Scientist: The site on this GH12 family glycosyl hydrolase domain-containing protein from Actinomycetes mixes aromatic rings with acidic side chains. How can a nanobody cover the rings without burying charges unpaired?

The target sequence is: TNWQWSGQSNSVKSYSSIILGWHWGWQRPNTELPVRLSANRSIPTTWSYEVTGSGTMNVAYDLWLHNESNPGASSGPSDEIMIWPYKSGGAGPAGTLQANVNIGGGNWDLYRGWIDAGNGTGWNVFSFVRTSNTTSVNFNLRDFTGNLVNRGWLSSNKYLSSVQAGTEVFTGNGQLNTHSYWVDVQ

The starting nanobody is: QVQLQESGGGLVQAGGSLRLSCAAAGRPVSELYMGWFRQAPGKEREFVGTMNSSGTEIYYADSVKGRFIISRDNAKNTVYLQMNSLKPEDTAVYYCAAARAHHGFGGFFPYWGQGTQVTVSS

Backbone model:
């Protein structure tokens, strides 16, 4: 299902994504998600793509986490994890730089921030931004969530409820063309 | 701070049409991510459709695609759900939802209206 985009007037112009699991309060039935982080499930993934056009944009995985095992429309997420194998045009993540780490054969700058959704709600956001662009990835999402758990920034009692992959276009006409994409919850 | 009020619900025969309105206050709808949801008795609230802040990306649940149309009037600060070819299974309380912000490829709707009842008779 190719679902949902959004942005503020001075942030995201458009986005598109491939969605497994929960999205904007909607939970697709018959998926392997949500899974509790403490169950230590392996989540290998591959993604091969090209980017055309110009402007400010990223290519990213976007993971959503909840405190409950069956989140619905009234269930606000507790955390969001982004993994950016590609960016251009000066794109940068929410929050502030905290660390540099090696995961899955890449080198990543790790950012930590907060998203204020309004009405007293919001969530933590963690972004792993690759220090050099790639158009092909093969890694395990567990290694990213595990890094945050080991830091004490993310409780292993939380549920990974969604794995999404796509692009955010902030300005210009950048386009993501996916050649192949695969993710599995083992 | 956003307040939402739905209107336009009622009783309609199968095959008929009905337009719901969601009047927003506190912020322009052009700065909000808007959604329509519904809840039938004894069921979980389910997604109907969403519209981004610029009004250029509109998405629908498969069960309503081709029959329901989301639109808006920025001057009246109002979002609409036009429901055509209504079926008894469309019977539900319909809710308008809004968010001031998203991040990444999604988010969460913290603002909700009170709901409006739609009943489709066979």
């Amino acid at each position: 299902t190719n679902w949902q985009w959004s942005g503020q007037s001075n942030s995201v112009k458009s986005y598109s994504s491939i969605i497994l699991g929960w999205h904007w309060g909607w939970q697709r039935p018959n998926t392997e998600l949500p899974v509790r982080l403490s169950a230590n499930r392996s989540i290998p993934t591959t993604w091969s793509y090209e980017v055309t056009g110009s402007g400010t944009m990223n290519v990213a995985y976007d993971l959503w986490l909840h405190n409950e095992s069956n989140p619905g429309a009234s269930s606000g997420p507790s955390d969001e994890i982004m993994i950016w194998p590609y960016k251009s045009g000066g794109a940068g993540p929410a929050g502030t730089l905290q660390a540099n780490v090696n995961i899955g054969g890449g080198n990543w700058d790790l950012y930590r921030g907060w998203i204020d959704a309004g009405n007293g709600t919001g969530w933590n956001v963690f972004s792993f931004v690759r220090t050099s662009n790639t158009t092909s990835v093969n890694f395990n999402l567990r290694d990213f969530t595990g890094n945050l758990v080991n830091r004490g920034w993310l409780s292993s009692n939380k549920y990974l409820s969604s794995v999404q992959a796509g692009t955010e276009v902030f300005t210009g006409n950048g386009q993501l063309n996916t050649h192949s994409y695969w993710v599995d919850v083992q | 701070q956003v307040q939402l009020q739905e209107s336009g619900g009622g009783l309609v025969q199968a095959g008929g049409s009905l337009r719901l309105s969601c009047a927003a206050a506190g912020r322009p709808v052009s700065e909000l991510y808007m959604g329509w949801f519904r809840q039938a008795p004894g069921k979980e609230r389910e997604f109907v459709g969403t519209m981004n802040s610029s009004g250029t990306e509109i998405y629908y649940a498969d069960s309503v695609k081709g029959r329901f149309i989301i639109s808006r009037d920025n001057a009246k600060n109002t979002v609409y759900l036009q429901m055509n070819s209504l079926k008894p299974e469309d019977t539900a309380v319909y809710y308008c939802a809004a968010a001031r912000a998203h991040h990444g490829f999604g988010g969460f709707f913290p603002y909700w209206g009170q709901g409006t009842q739609v009943t489709v008779s066979s």

Colleague: Structures and outcomes here are all computed, not measured. Numbering runs sequentially along each chain, without an antibody scheme. Initially, the binder's CDR3 supplies most of the interface, reaching the target's strands and neighboring loops. We compare each mutant with the baseline, the best design so far.

Scientist: Does p.Ser53Thr/p.Glu57Ser/p.Phe105Arg make the predicted association less stable?

Colleague: Yes, it is predicted to be less stable, with no reliable pose. The binder's Ser53 and Glu57, in CDR2, have no consistent contacts. Its Phe105, in CDR3, rests against the target's Tyr15, Ser17, Ala60, Asp62 and Gln164 through Glu168. Losing that ring is the likeliest cause, although the edits aren't separated.

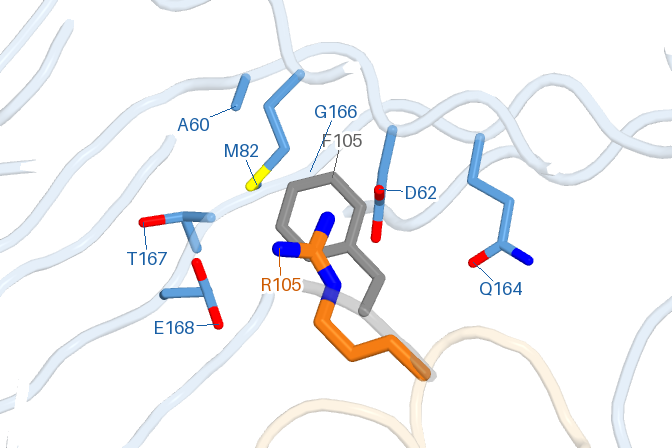
The p.Phe105Arg edit near the target's Asp62, Gln164 and Glu168, with the old side chain gray, the new one orange and target residues blue. Only one of the repeated predictions is pictured each time, with dashes for its possible hydrogen bonds; some don't hold up in repeat predictions, and the text doesn't count them.

Scientist: Would p.Tyr33Pro/p.Phe105Gly/p.Gly106Asn be expected to lose grip?

Colleague: Yes, its predicted grip loosens greatly, and its placement is uncertain. The binder loses both the Phe105 ring and the CDR1 Tyr33 ring that lies against the target's Trp24. It also gains a side chain where Gly106 only grazed the target. Any of these could contribute.

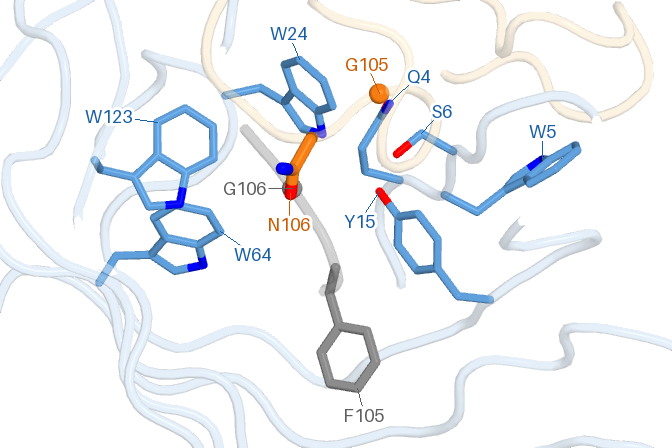
The p.Phe105Gly/p.Gly106Asn edits, laid onto the baseline pose, near the target's Tyr15, Trp24 and Trp64.

Scientist: Suppose I order p.Thr50Ser. Should it bind better or worse?

Colleague: Neither; predicted binding is about the same. This CDR2 position has no lasting target contact with either residue, so removing a methyl group probably matters little in this pose. We keep the starting design.

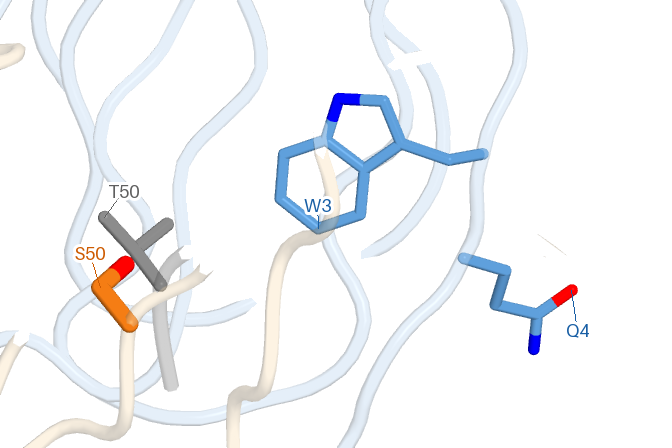
The p.Thr50Ser edit, with the target's Trp3 and Gln4.

Scientist: Is predicted binding enhanced by p.Tyr33Phe/p.Phe105Pro/p.Tyr111Leu?

Colleague: No, it is sharply diminished in the prediction, with no dependable pose. Binder position 33 stays aromatic, but proline at 105 removes both the ring and the backbone NH. The binder also loses CDR3's Tyr111, which packs against the target's Gly118 and Asn119 and hydrogen-bonds to the latter's backbone. The blame can't be divided.

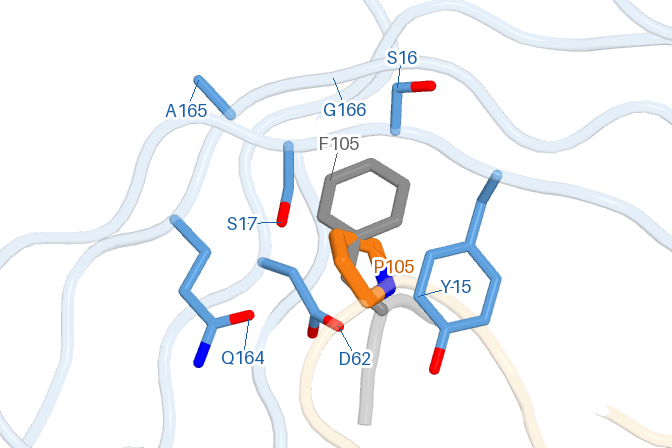
The p.Phe105Pro edit among the target's Tyr15, Ser17, Asp62 and Gln164.

Scientist: Does p.Asn52Asp/p.His103Arg/p.Pro110Gly destabilize the modelled complex?

Colleague: No, the predicted association becomes more stable, and this is the new baseline. In CDR3, His103 hydrogen-bonded to the target's Glu80. Arg103 instead forms a salt bridge with Glu168, bonds to the Gly92 backbone and lies against Pro93, Ile115 and Phe170. A long, positive side chain plausibly suits this partly acidic, partly greasy patch.

The binder's Asp52, in CDR2, now touches the target's Tyr15, while Gly110 gives up proline's packing but keeps the backbone bond to the target's Asn119. The pose also shifts, bringing binder Thr50 against target Trp24 and binder Tyr59 against target Ile19, so no single edit earns the credit.

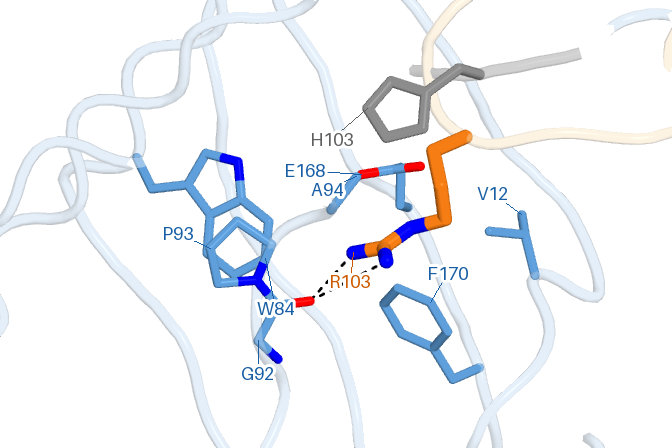
The p.His103Arg edit near the target's Gly92, Pro93, Glu168 and Phe170.

Scientist: Would p.Phe108Tyr loosen the predicted grip?

Colleague: Yes, the modelled grip is far looser, and no clear pose emerges. The binder's Phe108, in CDR3, packs against the target's Trp22, Thr121 and the loop from Ser74 to Pro77. Tyrosine adds only a hydroxyl, which may lack room or a hydrogen-bond partner at the ring's tip.

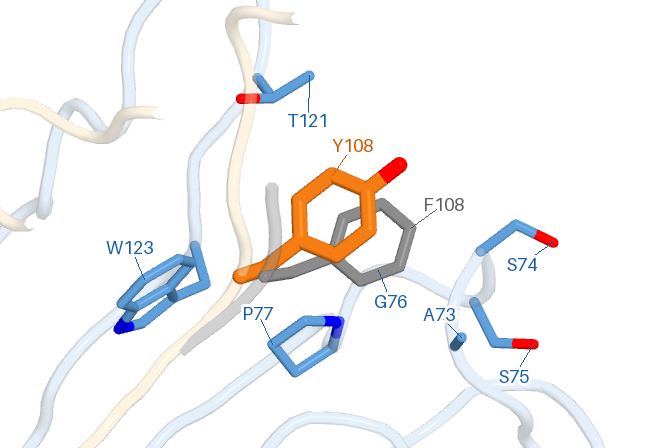
The p.Phe108Tyr edit beside the target's Ser74 to Pro77 loop, Thr121 and Trp123.

Scientist: If I ordered p.Phe105Gln, should I expect better or worse binding?

Colleague: Much worse, by prediction, with no trustworthy placement. This edit finally isolates binder position 105. Although the target's Asp62, Gln164 and Glu168 are polar, a flexible amide apparently can't replace a broad ring pressed against these strands and Met82. That fits the earlier losses with arginine, glycine and proline.

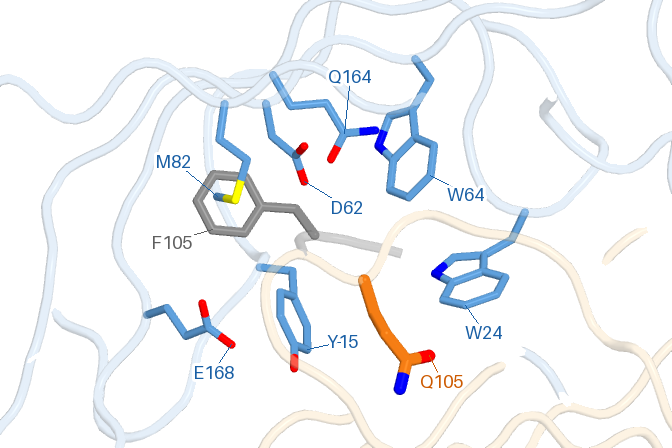
The p.Phe105Gln edit among the target's Tyr15, Asp62, Met82 and Glu168.

Scientist: Does p.Pro28Ser/p.Tyr33Asn/p.Arg103His enhance computed binding?

Colleague: No, predicted binding is essentially unaltered, so the baseline stays. In CDR1, position 28 makes no regular contact either way, while Asn33 keeps the target's Trp24 but loses Tyr15. The binder's His103 hydrogen-bonds to the target's Glu168 and Gly92 backbone and packs against Trp84 and Phe170. The salt bridge thus seems dispensable here, though the edits could offset one another.

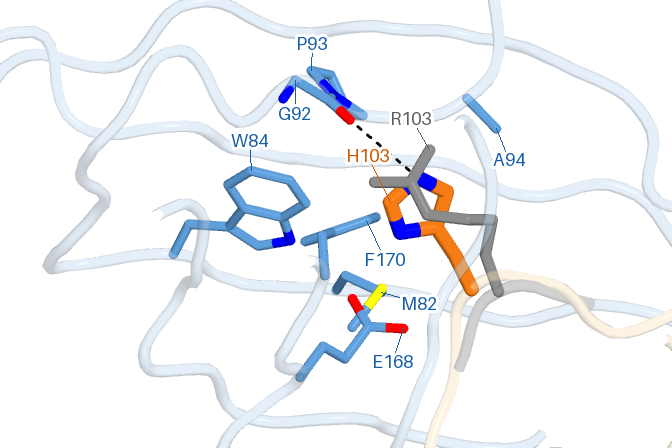
The p.Arg103His edit near the target's Trp84, Gly92, Glu168 and Phe170.

Scientist: Is the association predicted to be less stable with p.Gly107Val?

Colleague: Yes, far less stable in the prediction, and the pose is unresolved. The binder's Gly107, in CDR3, just brushes the target's Trp22, Trp24, Trp64 and Trp123. Branched valine may crowd those rings or prevent a backbone turn that glycine allows.

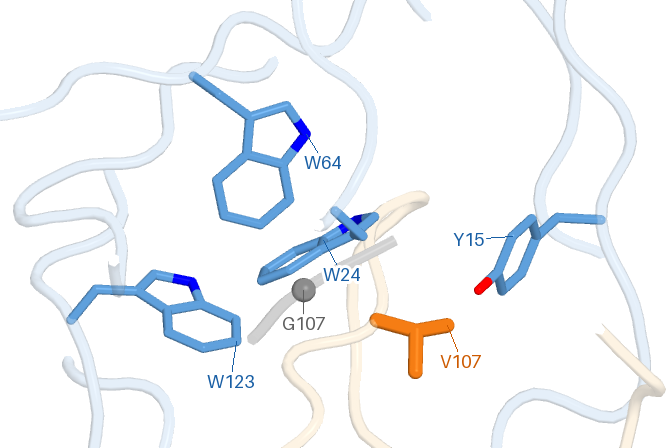
The p.Gly107Val edit near the target's Trp24, Trp64 and Trp123.

Scientist: Would p.Gly106Asn on its own be expected to lose grip?

Colleague: Yes, its predicted grip loosens greatly. Where glycine hardly touched, the binder's Asn106 hydrogen-bonds to the backbone of the target's Trp22 and Trp24 and packs against His23 and Trp64. But the pose shifts: binder Phe105 loses target Met82, His102 loses Ala117, and Arg45 loses Ala73. Accommodating the new side chain seems to cost more than its bonds repay.

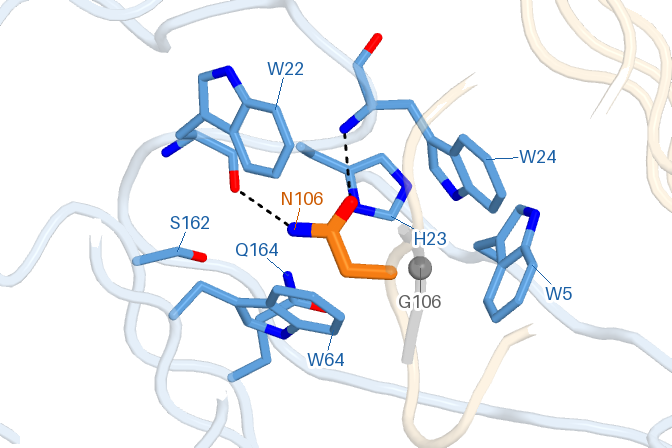
The p.Gly106Asn edit beside the target's Trp22, His23, Trp24 and Trp64.

Scientist: I'm weighing an order of p.Arg100Tyr/p.Phe105Tyr/p.Phe108Leu. Is it expected to bind better or worse?

Colleague: Predicted binding is far worse, without a credible pose. The binder gives up the salt bridge from Arg100, in CDR3, to the target's Asp116. It also adds a hydroxyl to the closely surrounded Phe105 and removes the ring at 108. Each is a plausible cost, but they can't be told apart.

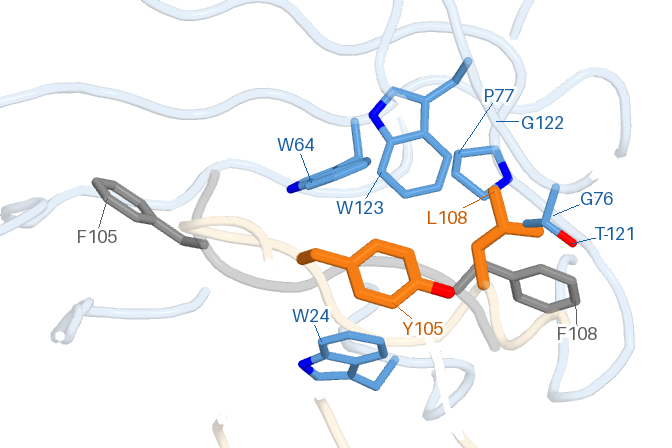
The p.Phe105Tyr/p.Phe108Leu edits, laid onto the baseline pose, near the target's Trp24, Trp64, Pro77 and Trp123.

Scientist: Is modelled binding enhanced by p.Gly110Gln?

Colleague: No, it is predicted to fall steeply, and the binder has no definite placement. Its Gly110 meets the target's Asn119 through a backbone hydrogen bond. Proline made that bond too, so glycine isn't the only option. Perhaps this spot needs a compact residue, and glutamine is too long.

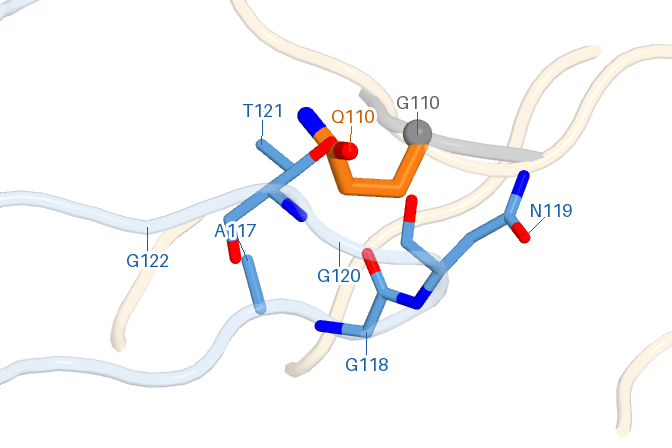
The p.Gly110Gln edit, laid onto the baseline pose, beside the target's Ala117 to Gly122 stretch.

Scientist: Does p.Phe108Trp make the computed association less stable?

Colleague: No, it is predicted to be far more stable, and this becomes the baseline. The binder's Trp108 keeps the target's Trp22 and Ser75 to Pro77 while reaching Trp24, Gly25 and Ala73. In the framework, binder Arg45 gains a hydrogen bond to the target's Ala73 backbone, and Phe47 meets Gly25. Given tyrosine's result, shape probably matters more than bulk: indole broadens the ring surface without a projecting hydroxyl.

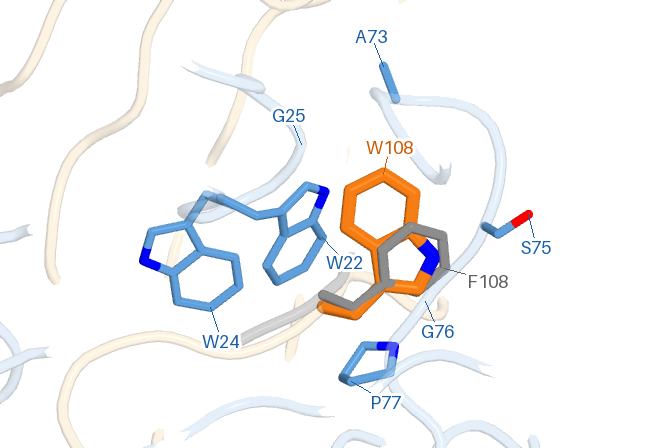
The p.Phe108Trp edit among the target's Trp22, Trp24, Gly25, Ala73 and Pro77.

Scientist: Would p.Tyr33Asn alone loosen the expected grip?

Colleague: No, the predicted grip tightens, and we carry it forward. Both residues touch the target's Trp24, so that contact doesn't explain the gain. Elsewhere, binder Glu57 now meets target Tyr15 and Ser16, and binder Arg103 reaches target Val12. A smaller residue may let the surfaces settle closer. Its earlier, neutral appearance involved companion edits and a different baseline.

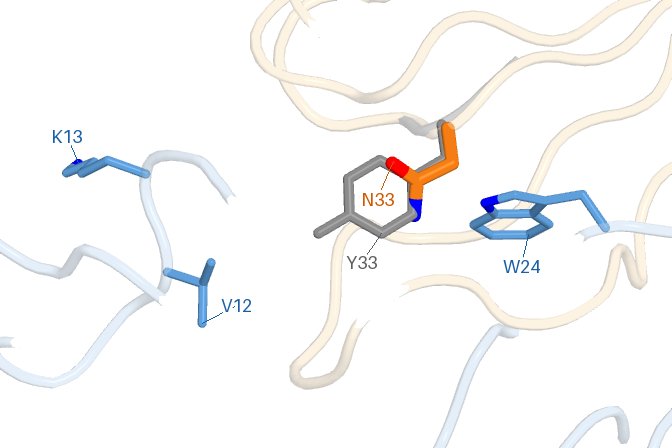
The p.Tyr33Asn edit, with the target's Val12, Lys13 and Trp24.

Scientist: Before ordering p.Tyr59His/p.Arg100Ile/p.Gly104Thr, should I expect better or worse binding?

Colleague: Far worse, according to the prediction. In CDR2, His59 loses tyrosine's contact with the target's Ile19 and only skims His23. The binder's Ile100 keeps the backbone bond to the target's Ala117 but cannot form the Asp116 salt bridge. Its Thr104 still bonds to the target's Glu168 and adds packing against Glu80 and Ile115, which might be crowding. None of these is isolated.

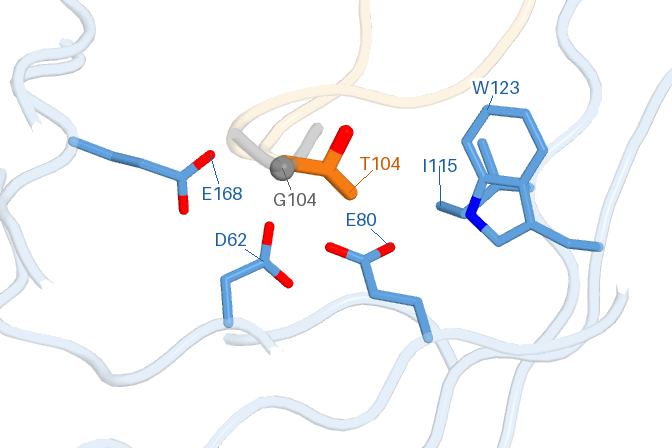
The p.Gly104Thr edit near the target's Glu80, Ile115 and Glu168.

Scientist: Does p.Arg103Trp/p.Phe105Glu/p.Tyr111Asp enhance predicted binding?

Colleague: No, predicted binding is greatly diminished, and no convincing pose remains. The binder loses Arg103's salt bridge and the rings at 105 and 111. Glu105 would also put negative charge beside the target's Asp62 and Glu168. Repulsion and lost packing are both plausible.

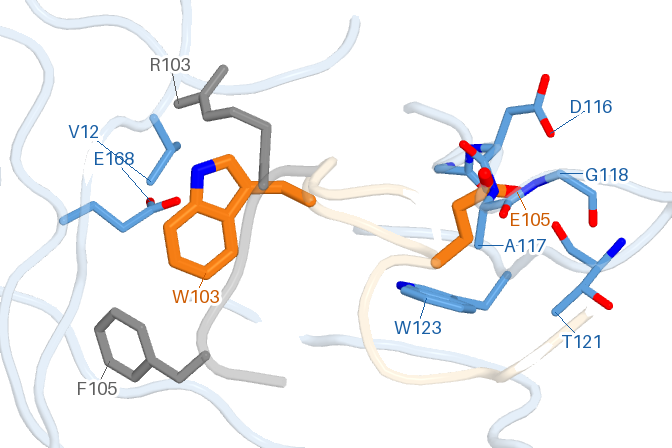
The p.Arg103Trp/p.Phe105Glu edits, laid onto the baseline pose, near the target's Val12, Ile115, Trp123 and Glu168.

Scientist: Which design comes out best overall?

Colleague: The one carrying p.Tyr33Asn/p.Asn52Asp/p.His103Arg/p.Phe108Trp/p.Pro110Gly. It is predicted to bind far better than the start, with a confidently modelled interface.

Its sequence is: QVQLQESGGGLVQAGGSLRLSCAAAGRPVSELNMGWFRQAPGKEREFVGTMDSSGTEIYYADSVKGRFIISRDNAKNTVYLQMNSLKPEDTAVYYCAAARAHRGFGGWFGYWGQGTQVTVSS

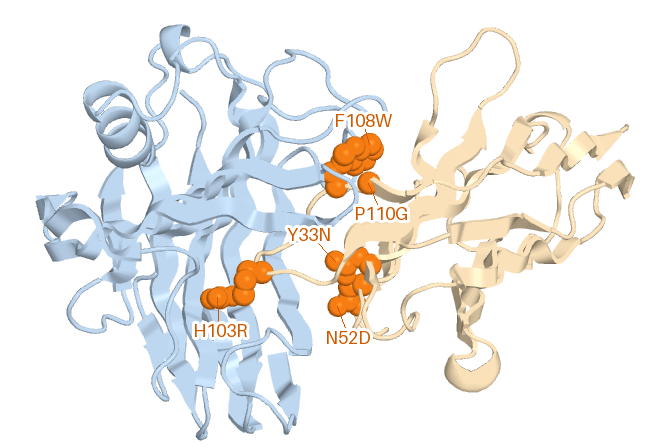
The whole final complex, with the target pale blue, the binder pale orange and side chains that differ from the start as orange spheres.

Scientist: So what does this target want from a binder?

Colleague: The predictions favor aromatic anchors in CDR3: Phe105 against the target's strands, and Trp108 between the target's Trp22 to Gly25 and Ala73 to Pro77 loops. Between those anchors they favor glycines at 106 and 107, with a compact residue at 110 and asparagine over tyrosine at 33.

At binder position 103, arginine or histidine can engage the target's Glu168. Keeping the binder's Arg100 for the target's Asp116, along with Tyr59, Gly104 and Tyr111, looks prudent, though those were only changed in combination. The predictions disfavor replacing Phe105, putting tyrosine at 108, and enlarging the CDR3 glycines, even when a new side chain adds hydrogen bonds.